The target is an isochorismatase-like domain-containing protein from Lactococcus, or possibly one domain of it. The site combines a hydrophobic patch on its helices, bordered by lysines, with loops that offer both polar and nonpolar side chains.

Target sequence: MMKLNKQTTLLLVIDLQPFLLKLLKKAKTYAPDQVLETNEKLITMMTNAGIPSVLVSVTQKFLPRKLRQKSTQLAVSKDLLSHSKVTTYTKYQPSAYTIPELRDFLEQQNIETTILTGVVTNNGVFKTAKDLLSAGYKVIVMEDAATARTQKLHDQSIEKLKALGATIQTSDFLIDMI

Starting design, a 65-residue minibinder with three helices: MSEEMKEEIRKRLKKIFKKFGVDDEKIFSDSNLEVLDNYALEEPDDYDDFYKILEDLFKEARRKR

The predicted pose of the binder on its target:
């Protein structure tokens, strides 16, 4: 059984924004409200274990400022977002690894393993995982804390991530790893 | 994304942005349309959902405060 080193582990949550969750309302396994609930449980678990969480939102520079502000709001509760172990960044590209502040955070905290969650499995999650693996990080994808517009897109992305070297787990199994 | 699909998206986005008074020449560049890949829109219904949600965001943003 794999055990996580709390000192070198990060939870990375991709694009849990009300805007994106509305686009995913037809998703079934896993449904958007279920994914949000699972992620809030994961963030709570990480906070209680002293493991940092980074939550990323995506927007576009061509949007008016008020729309950018509205579109980057995160769906996670304000209580969780205010915790000292929770950090937020904004990206303008699919991969969160394009965020310089995130790369600095990973290096400064000596992160070796990233637990990756969020939306959408076949784009932001996939491209972030691919970049992290290429950069030498261990990547664990919580498949029940991610979703895509269709089951096929989700499942195909999970299989591709396995082939690239990511570990695939479910959130219930994570408690055994901490 | 096909060139025909890009042109339809430009047309729809132009209508939405003009409805809310946004000057938009850069919005319609190929690089900006490629950013829609962030939303993983595959089916025609996906784009209709996207346009509706975008209009709702504009309406919310135009309200005071």
């Amino acid at each position: 059984m794999m055990k996580l080193n709390k000192q070198t582990t990060l939870l990375l949550v991709i694009d849990l924004q009300p805007f994106l969750l509305k686009l995913l309302k037809k998703a079934k396994t896993y449904a958007p409200d279920q994914v949000l609930e699972t992620n809030e449980k994961l963030i709570t678990m990480m906070t209680n274990a002293g493991i940092p969480s980074v939550l990323v939102s995506v927007t576009q520079k061509f949007l008016p400022r008020k729309l950018r502000q509205k579109s980057t709001q995160l769906a996670v509760s304000k209580d969780l977002l205010s915790h000292s172990k929770v950090t937020t960044y904004t990206k303008y590209q699919p991969s969160a690894y394009t965020i310089p502040e995130l790369r600095d955070f990973l290096e400064q905290q000596n992160i070796e393993t990233t637990i990756l969650t969020g939306v959408v499995t076949n784009n932001g999650v996939f491209k972030t995982a691919k970049d992290l693996l290429s950069a030498g990080y261990k990547v664990i994808v919580m498949e029940d804390a991610a979703t895509a517009r269709t089951q096929k897109l989700h499942d195909q992305s999970i299989e591709k991530l396995k082939a690239l070297g990511a570990t695939i787990q479910t959130s219930d199994f994570l408690i055994d790893m901490i | 994304m096909s060139e025909e699909m890009k042109e339809e998206i430009r047309k729809r986005l132009k209508k939405i942005f003009k409805k809310f008074g946004v000057d938009d020449e850069k919005i319609f560049s190929d690089s900006n349309l490629e950013v829609l890949d962030n939303y993983a829109l595959e089916e025609p219904d996906d784009y209709d959902d996207f346009y509706k949600i975008l209009e709702d965001l504009f309406k919310e943003a135009r309200r005071k405060r």

All structures and binding effects here come from a computer model, and none were measured. Each step is compared with the baseline, meaning the best design so far.

Step 1 makes F50Q and F58L in binder helix 3, where F50 rests against target F19 and L23, and F58 against target L67. The pair is predicted to hurt binding and is dropped. The variant cannot be placed reliably, so its contacts are unknown. Losing two aromatic rings from a hydrophobic face, one to a polar amide, is a plausible cause.

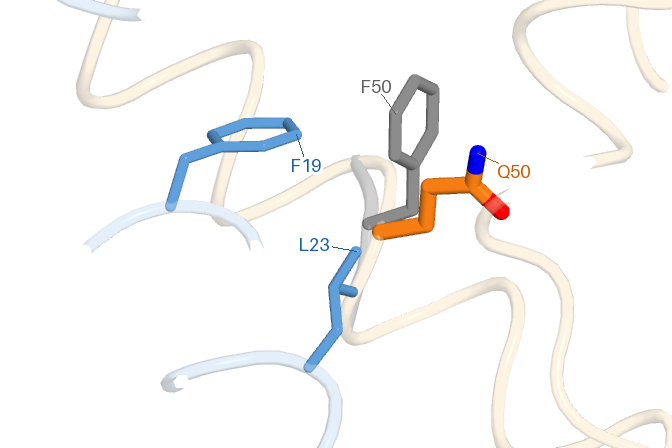
F50Q by target F19 and L23, with the variant laid onto the earlier pose, the old side chain gray, the new one orange and target residues blue. Dashes in these pictures mark polar contacts in a single prediction; the discussion ignores those that don't recur across predictions.

Step 2 tries L33E and V35I in helix 2. Binder L33 has no consistent partner on the target, while V35 touches target Q60. The predicted binding outlook is neutral, so the baseline stays. E33 finds no partner either, and I35 lies against target F62, which binder N32 no longer touches. This looks like an even trade of contacts.

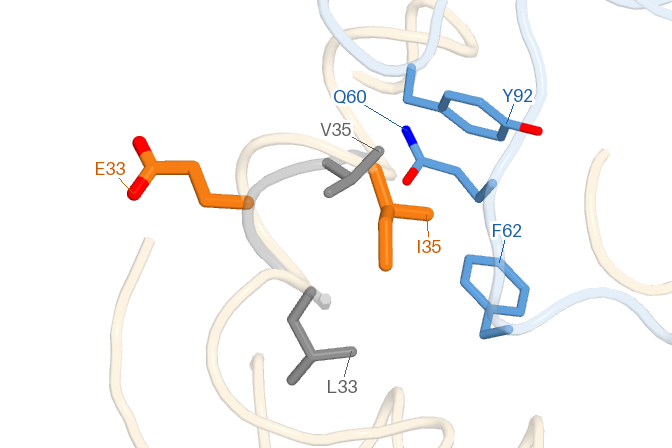
V35I and L33E, shown with target Q60, F62 and Y92.

Step 3 pairs Y39F with A40K. Binder Y39 sits against target F19, L20 and L23, and A40, in the following loop, grazes target V120, N122 and R149. The prediction: no real change in binding, and neither is kept. The pose shifts, both new residues make backbone hydrogen bonds with target R149, and K40 reaches target L153. Losses may cancel those gains: F39 leaves target F19, binder D37 loses its backbone hydrogen bond with target N123, and binder E60 its salt bridge with target K70.

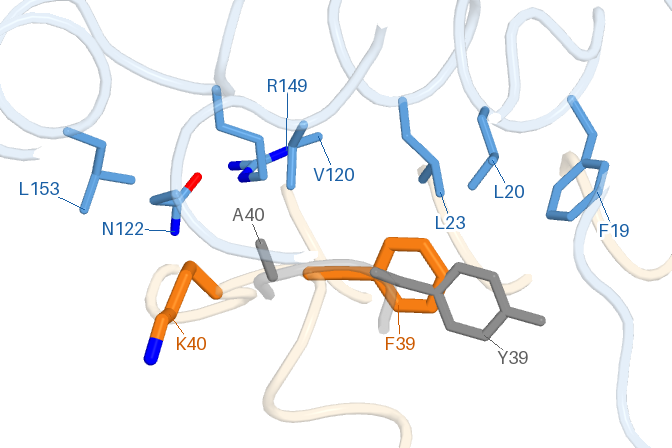
Y39F and A40K among target F19, L20, L23, R149 and L153.

Step 4 combines N38S and I53F. Binder N38 contacts target P94, and I53 meets target F19, K22 and L23. The model says the pair weakens the interface, so it is set aside. No dependable pose emerges. Serine may be too short for the target loop, or phenylalanine too bulky for the helical patch, but the two effects cannot be separated.

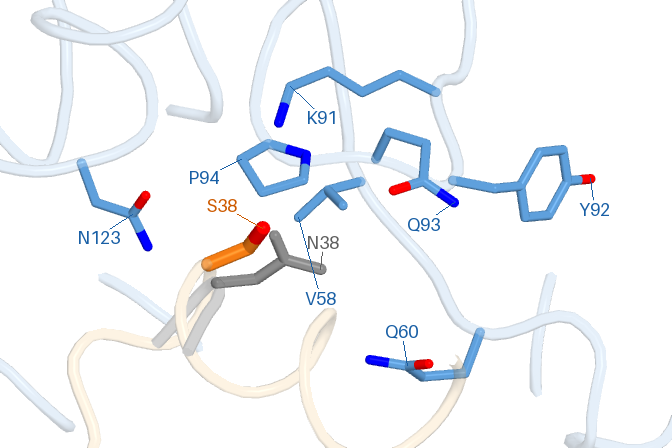
N38S with nearby target residues, including V58, Q60, Y92 and P94.

Step 5 is V35T alone, at the binder valine that touches target Q60. This change is predicted to help binding, and it enters the baseline. T35 hydrogen bonds to Q60 through both backbone and side chain, and binder N38 also gains a hydrogen bond to Q60, although binder Y39 and F50 lose touch with target L23. Threonine keeps valine's branched shape while swapping a methyl for a hydroxyl. That probably suits the glutamine amide in a way the isoleucine of step 2 cannot.

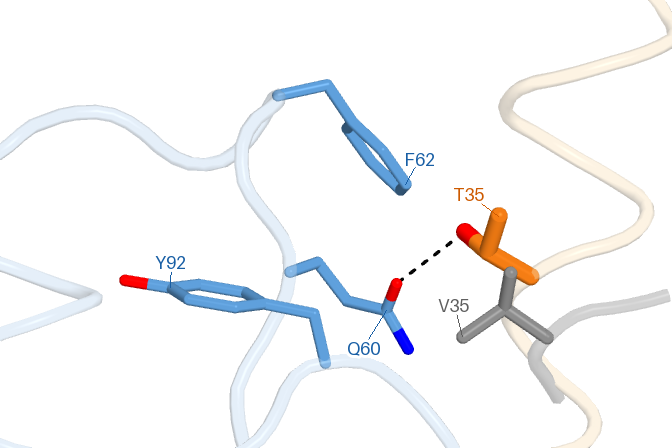
V35T beside target Q60, F62 and Y92.

Step 6 introduces F20H in helix 1 and V22S in the next loop. Binder F20 has no regular target contact, and V22 only brushes target P64. The computed outlook is strongly negative, and both are discarded. Neither new residue engages the target, and the binder adopts a different pose. Direct contacts explain little here. The two hydrophobic residues may instead support the binder's own fold.

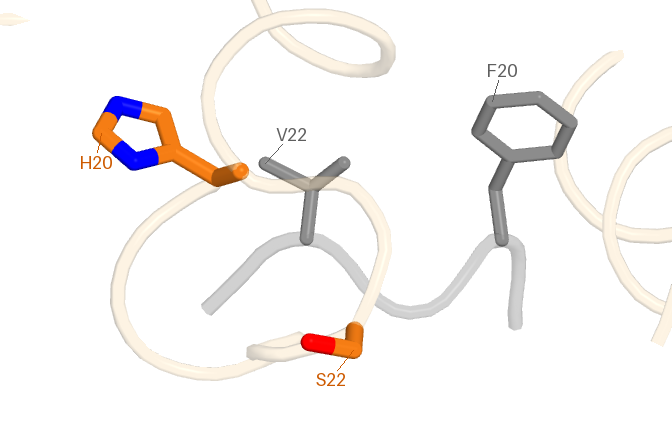
F20H and V22S, with the old binder laid onto the new pose and no target residue close enough to draw.

Step 7 makes N32L and E42V. Binder N32 lies against target F62, and E42 lightly touches target N122. The prediction: a much worse binder, so the baseline stands. With no trustworthy pose, the reason is a guess. Both changes turn polar side chains greasy, and a branched valine might also distort the loop between helices 2 and 3.

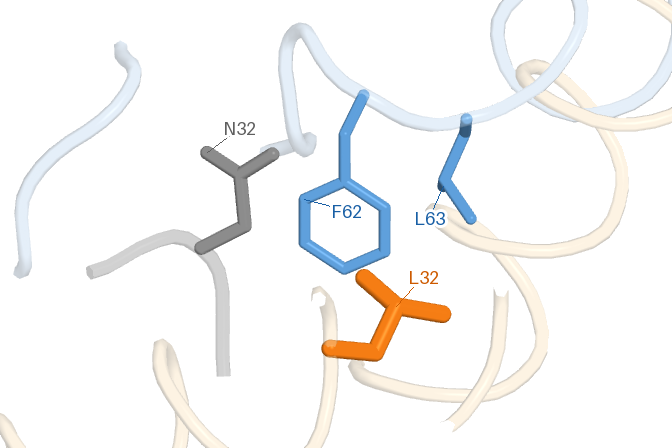
N32L near target F62 and L63, with the variant laid onto the earlier pose.

Step 8 tests F50L alone. In this baseline, binder F50 contacts only target F19. The model says the interface stays about as strong, and the change is not adopted here. L50 still meets F19, and binder L54 joins it. The position apparently does not need an aromatic ring, since a smaller hydrophobic side chain can do the same job.

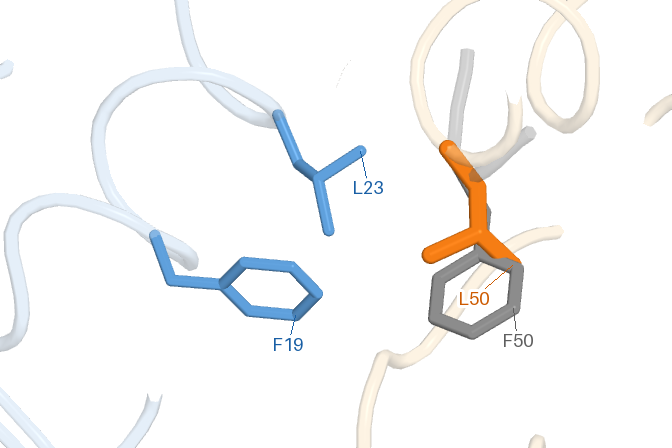
F50L next to target F19 and L23.

Step 9 brings I53V and A61I to helix 3. Binder I53 touches target F19, K22 and L23, and A61 touches target K70. Together they are predicted to help binding, and both carry forward. V53 keeps the same partners, while I61 spans target K66, L67 and K70. Isoleucine plausibly covers the leucine and the hydrocarbon stems of the lysines better than alanine does, though neither change is tested alone.

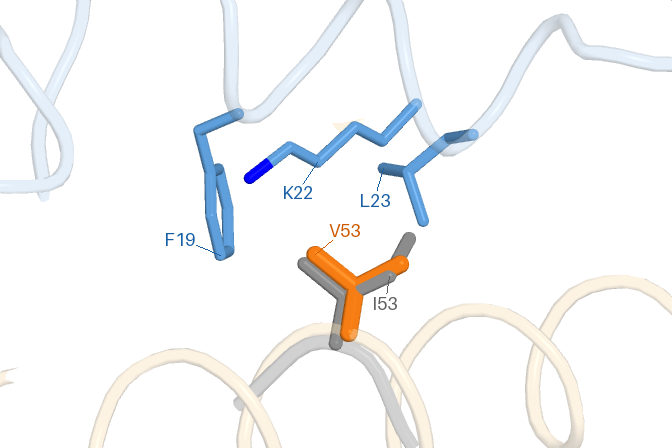
I53V against target F19, K22 and L23.

Step 10 tries L36Y with E42L. Binder L36 leans on target F62, and E42 has its light contact with target N122. The predicted outlook is sharply negative, so neither stays. Y36 still meets F62, but L42 has no lasting target contact, and binder N38 loses its hydrogen bond to target Q60. As in step 7, a hydrophobic replacement for E42 accompanies a large drop. That suggests a preference for a polar residue, although the partner change could be responsible each time.

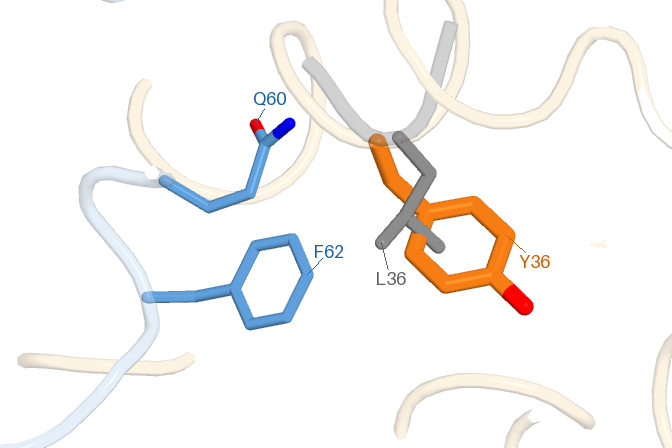
L36Y alongside target Q60 and F62.

Step 11 is L41Y, at a binder loop residue that just reaches target R149. The expected result: a far worse binder, and the leucine is retained. The model finds no reliable placement, so there are no new contacts to explain the drop. A large, rigid ring may simply not fit this turn.

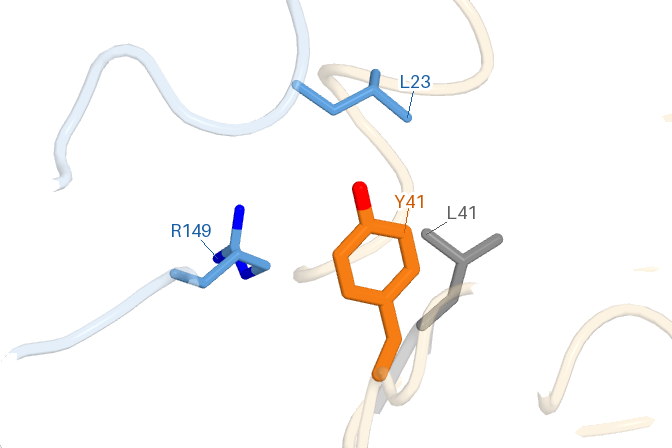
L41Y with target L23 and R149.

Step 12 combines E8K and A40G. Binder E8, in helix 1, has no stable target contact, while A40 rests on target N123. The model says the interface is left essentially intact, and the baseline is unchanged. K8 also stays clear of the target, and G40 only skims target V120, N123 and R149. The alanine methyl seems to contribute little.

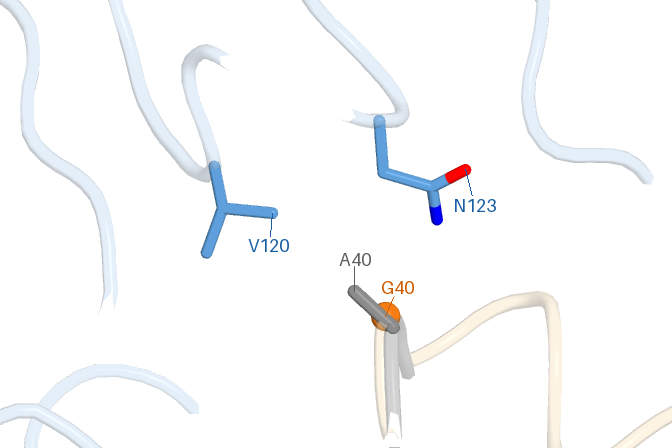
A40G near target V120 and N123.

Step 13 revisits F50L, now with K64E. Binder F50 currently touches target F19 and L23, and binder K64 sits near target K70, another positive charge. The pair is predicted to help binding and becomes part of the baseline. L50 keeps only the F19 contact, while E64 forms a salt bridge with K70. Since F50L alone is neutral in step 8, turning repulsion into attraction is the likelier source of the gain, though that comparison uses an earlier baseline.

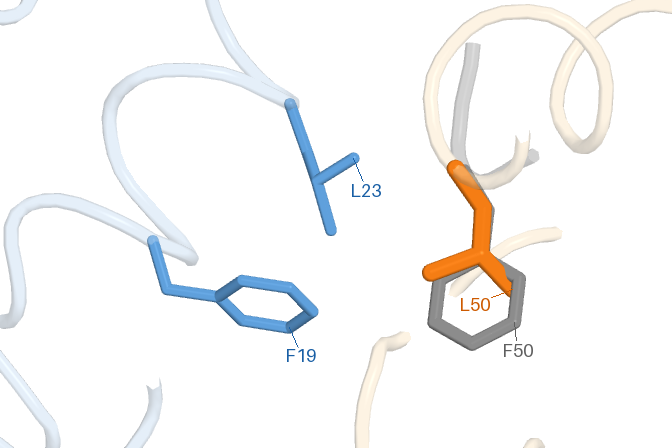
F50L, shown with target F19 and L23.

Step 14 makes F58Y and E60R. Binder F58 contacts target L67, and E60 forms a salt bridge with target K70. The modelled outlook is about neutral, and the pair is not kept. Y58 loses consistent contact with the target, and R60 ends up near the like charge of target K22. Those contacts alone would suggest a loss. Perhaps helix 1 compensates, since binder F17 now meets target F62 and binder F20 meets target L67.

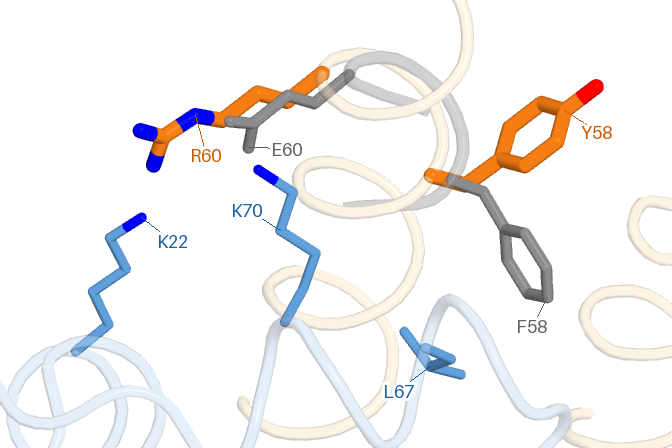
E60R and F58Y among target K22, L67 and K70.

Step 15 is L36N, where the binder leucine now only grazes target Q60 and F62. The prediction: a much weaker binder, so L36 stays. N36 makes a backbone hydrogen bond with Q60 and touches F62, but binder A40, L54 and E60 lose their respective contacts with target V120, L67 and K70. Leucine may help hold the binder's helices in position. The tyrosine of step 10 could disturb the same arrangement.

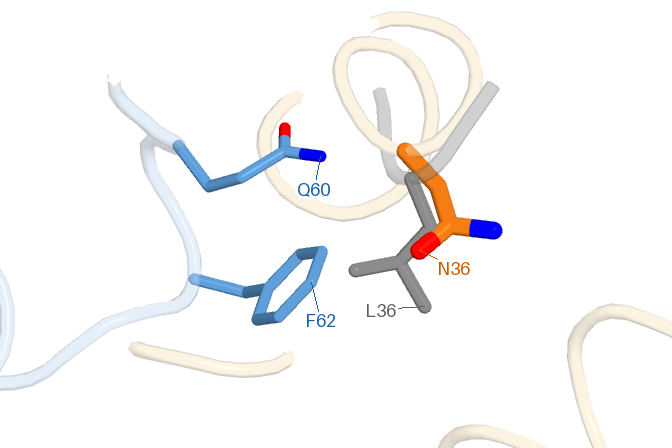
L36N beside target Q60 and F62.

Step 16 tries N38W. Binder N38 lies against target V58 and Q93 and hydrogen bonds to the backbone of target Y92. The model says this weakens the interface, and it is rejected. W38 spreads over target V58, Q60, Y92, Q93 and P94 and makes a backbone hydrogen bond with target N123. However, the Y92 bond disappears, and binder D37 and A40 lose their contacts with N123. Broader coverage apparently does not repay the disruption of a well-fitted polar network.

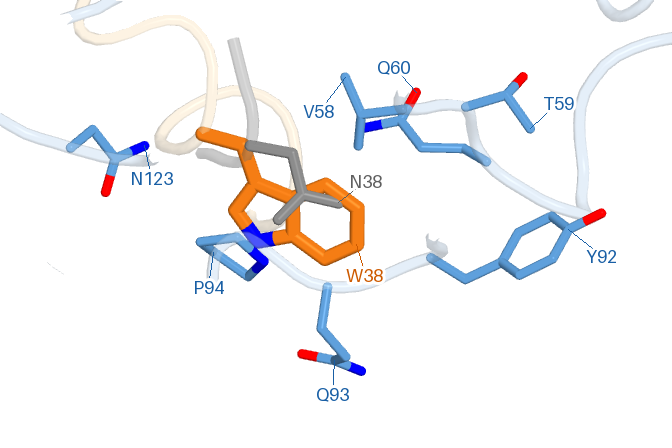
N38W surrounded by target V58, Q60, Y92, Q93, P94 and N123.

The best design is the one from step 13, carrying V35T, F50L, I53V, A61I and K64E. It is predicted to bind far better than the start, with moderate confidence in the modelled interface.

Final sequence: MSEEMKEEIRKRLKKIFKKFGVDDEKIFSDSNLETLDNYALEEPDDYDDLYKVLEDLFKEIRRER

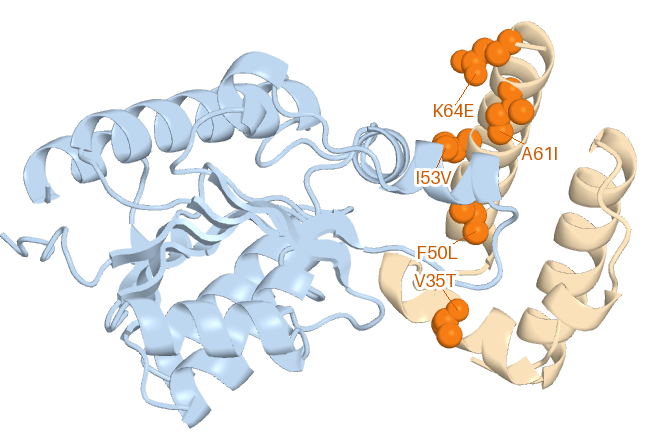
The whole final complex, with the target pale blue, the binder pale orange and side chains that differ from the start as orange spheres.

For this target, the predictions favor a hydrophobic face over target F19, L20, L23 and L67, supplied by binder Y39, L50, V53, L54, L57, F58 and I61, with F17 contributing from helix 1. Leucine or phenylalanine serves at 50, and valine at 53 does well together with isoleucine at 61. Around that face they favor acidic residues: binder E60 and E64 opposite target K70, and binder D46 and D49 opposite target R149.

At the target's loops they favor compact hydrogen bonding residues, namely binder T35 for target Q60 and binder N38 for the backbone of target Y92, with binder D37 keeping its backbone bond to target N123. They argue against tryptophan at binder position 38, tyrosine at 41 and asparagine at 36. Paired changes also caution, less firmly, against making binder E42 hydrophobic or binder F20 and V22 polar. Several of these residues hardly touch the target, so sparse contact is no assurance that a position is free to change.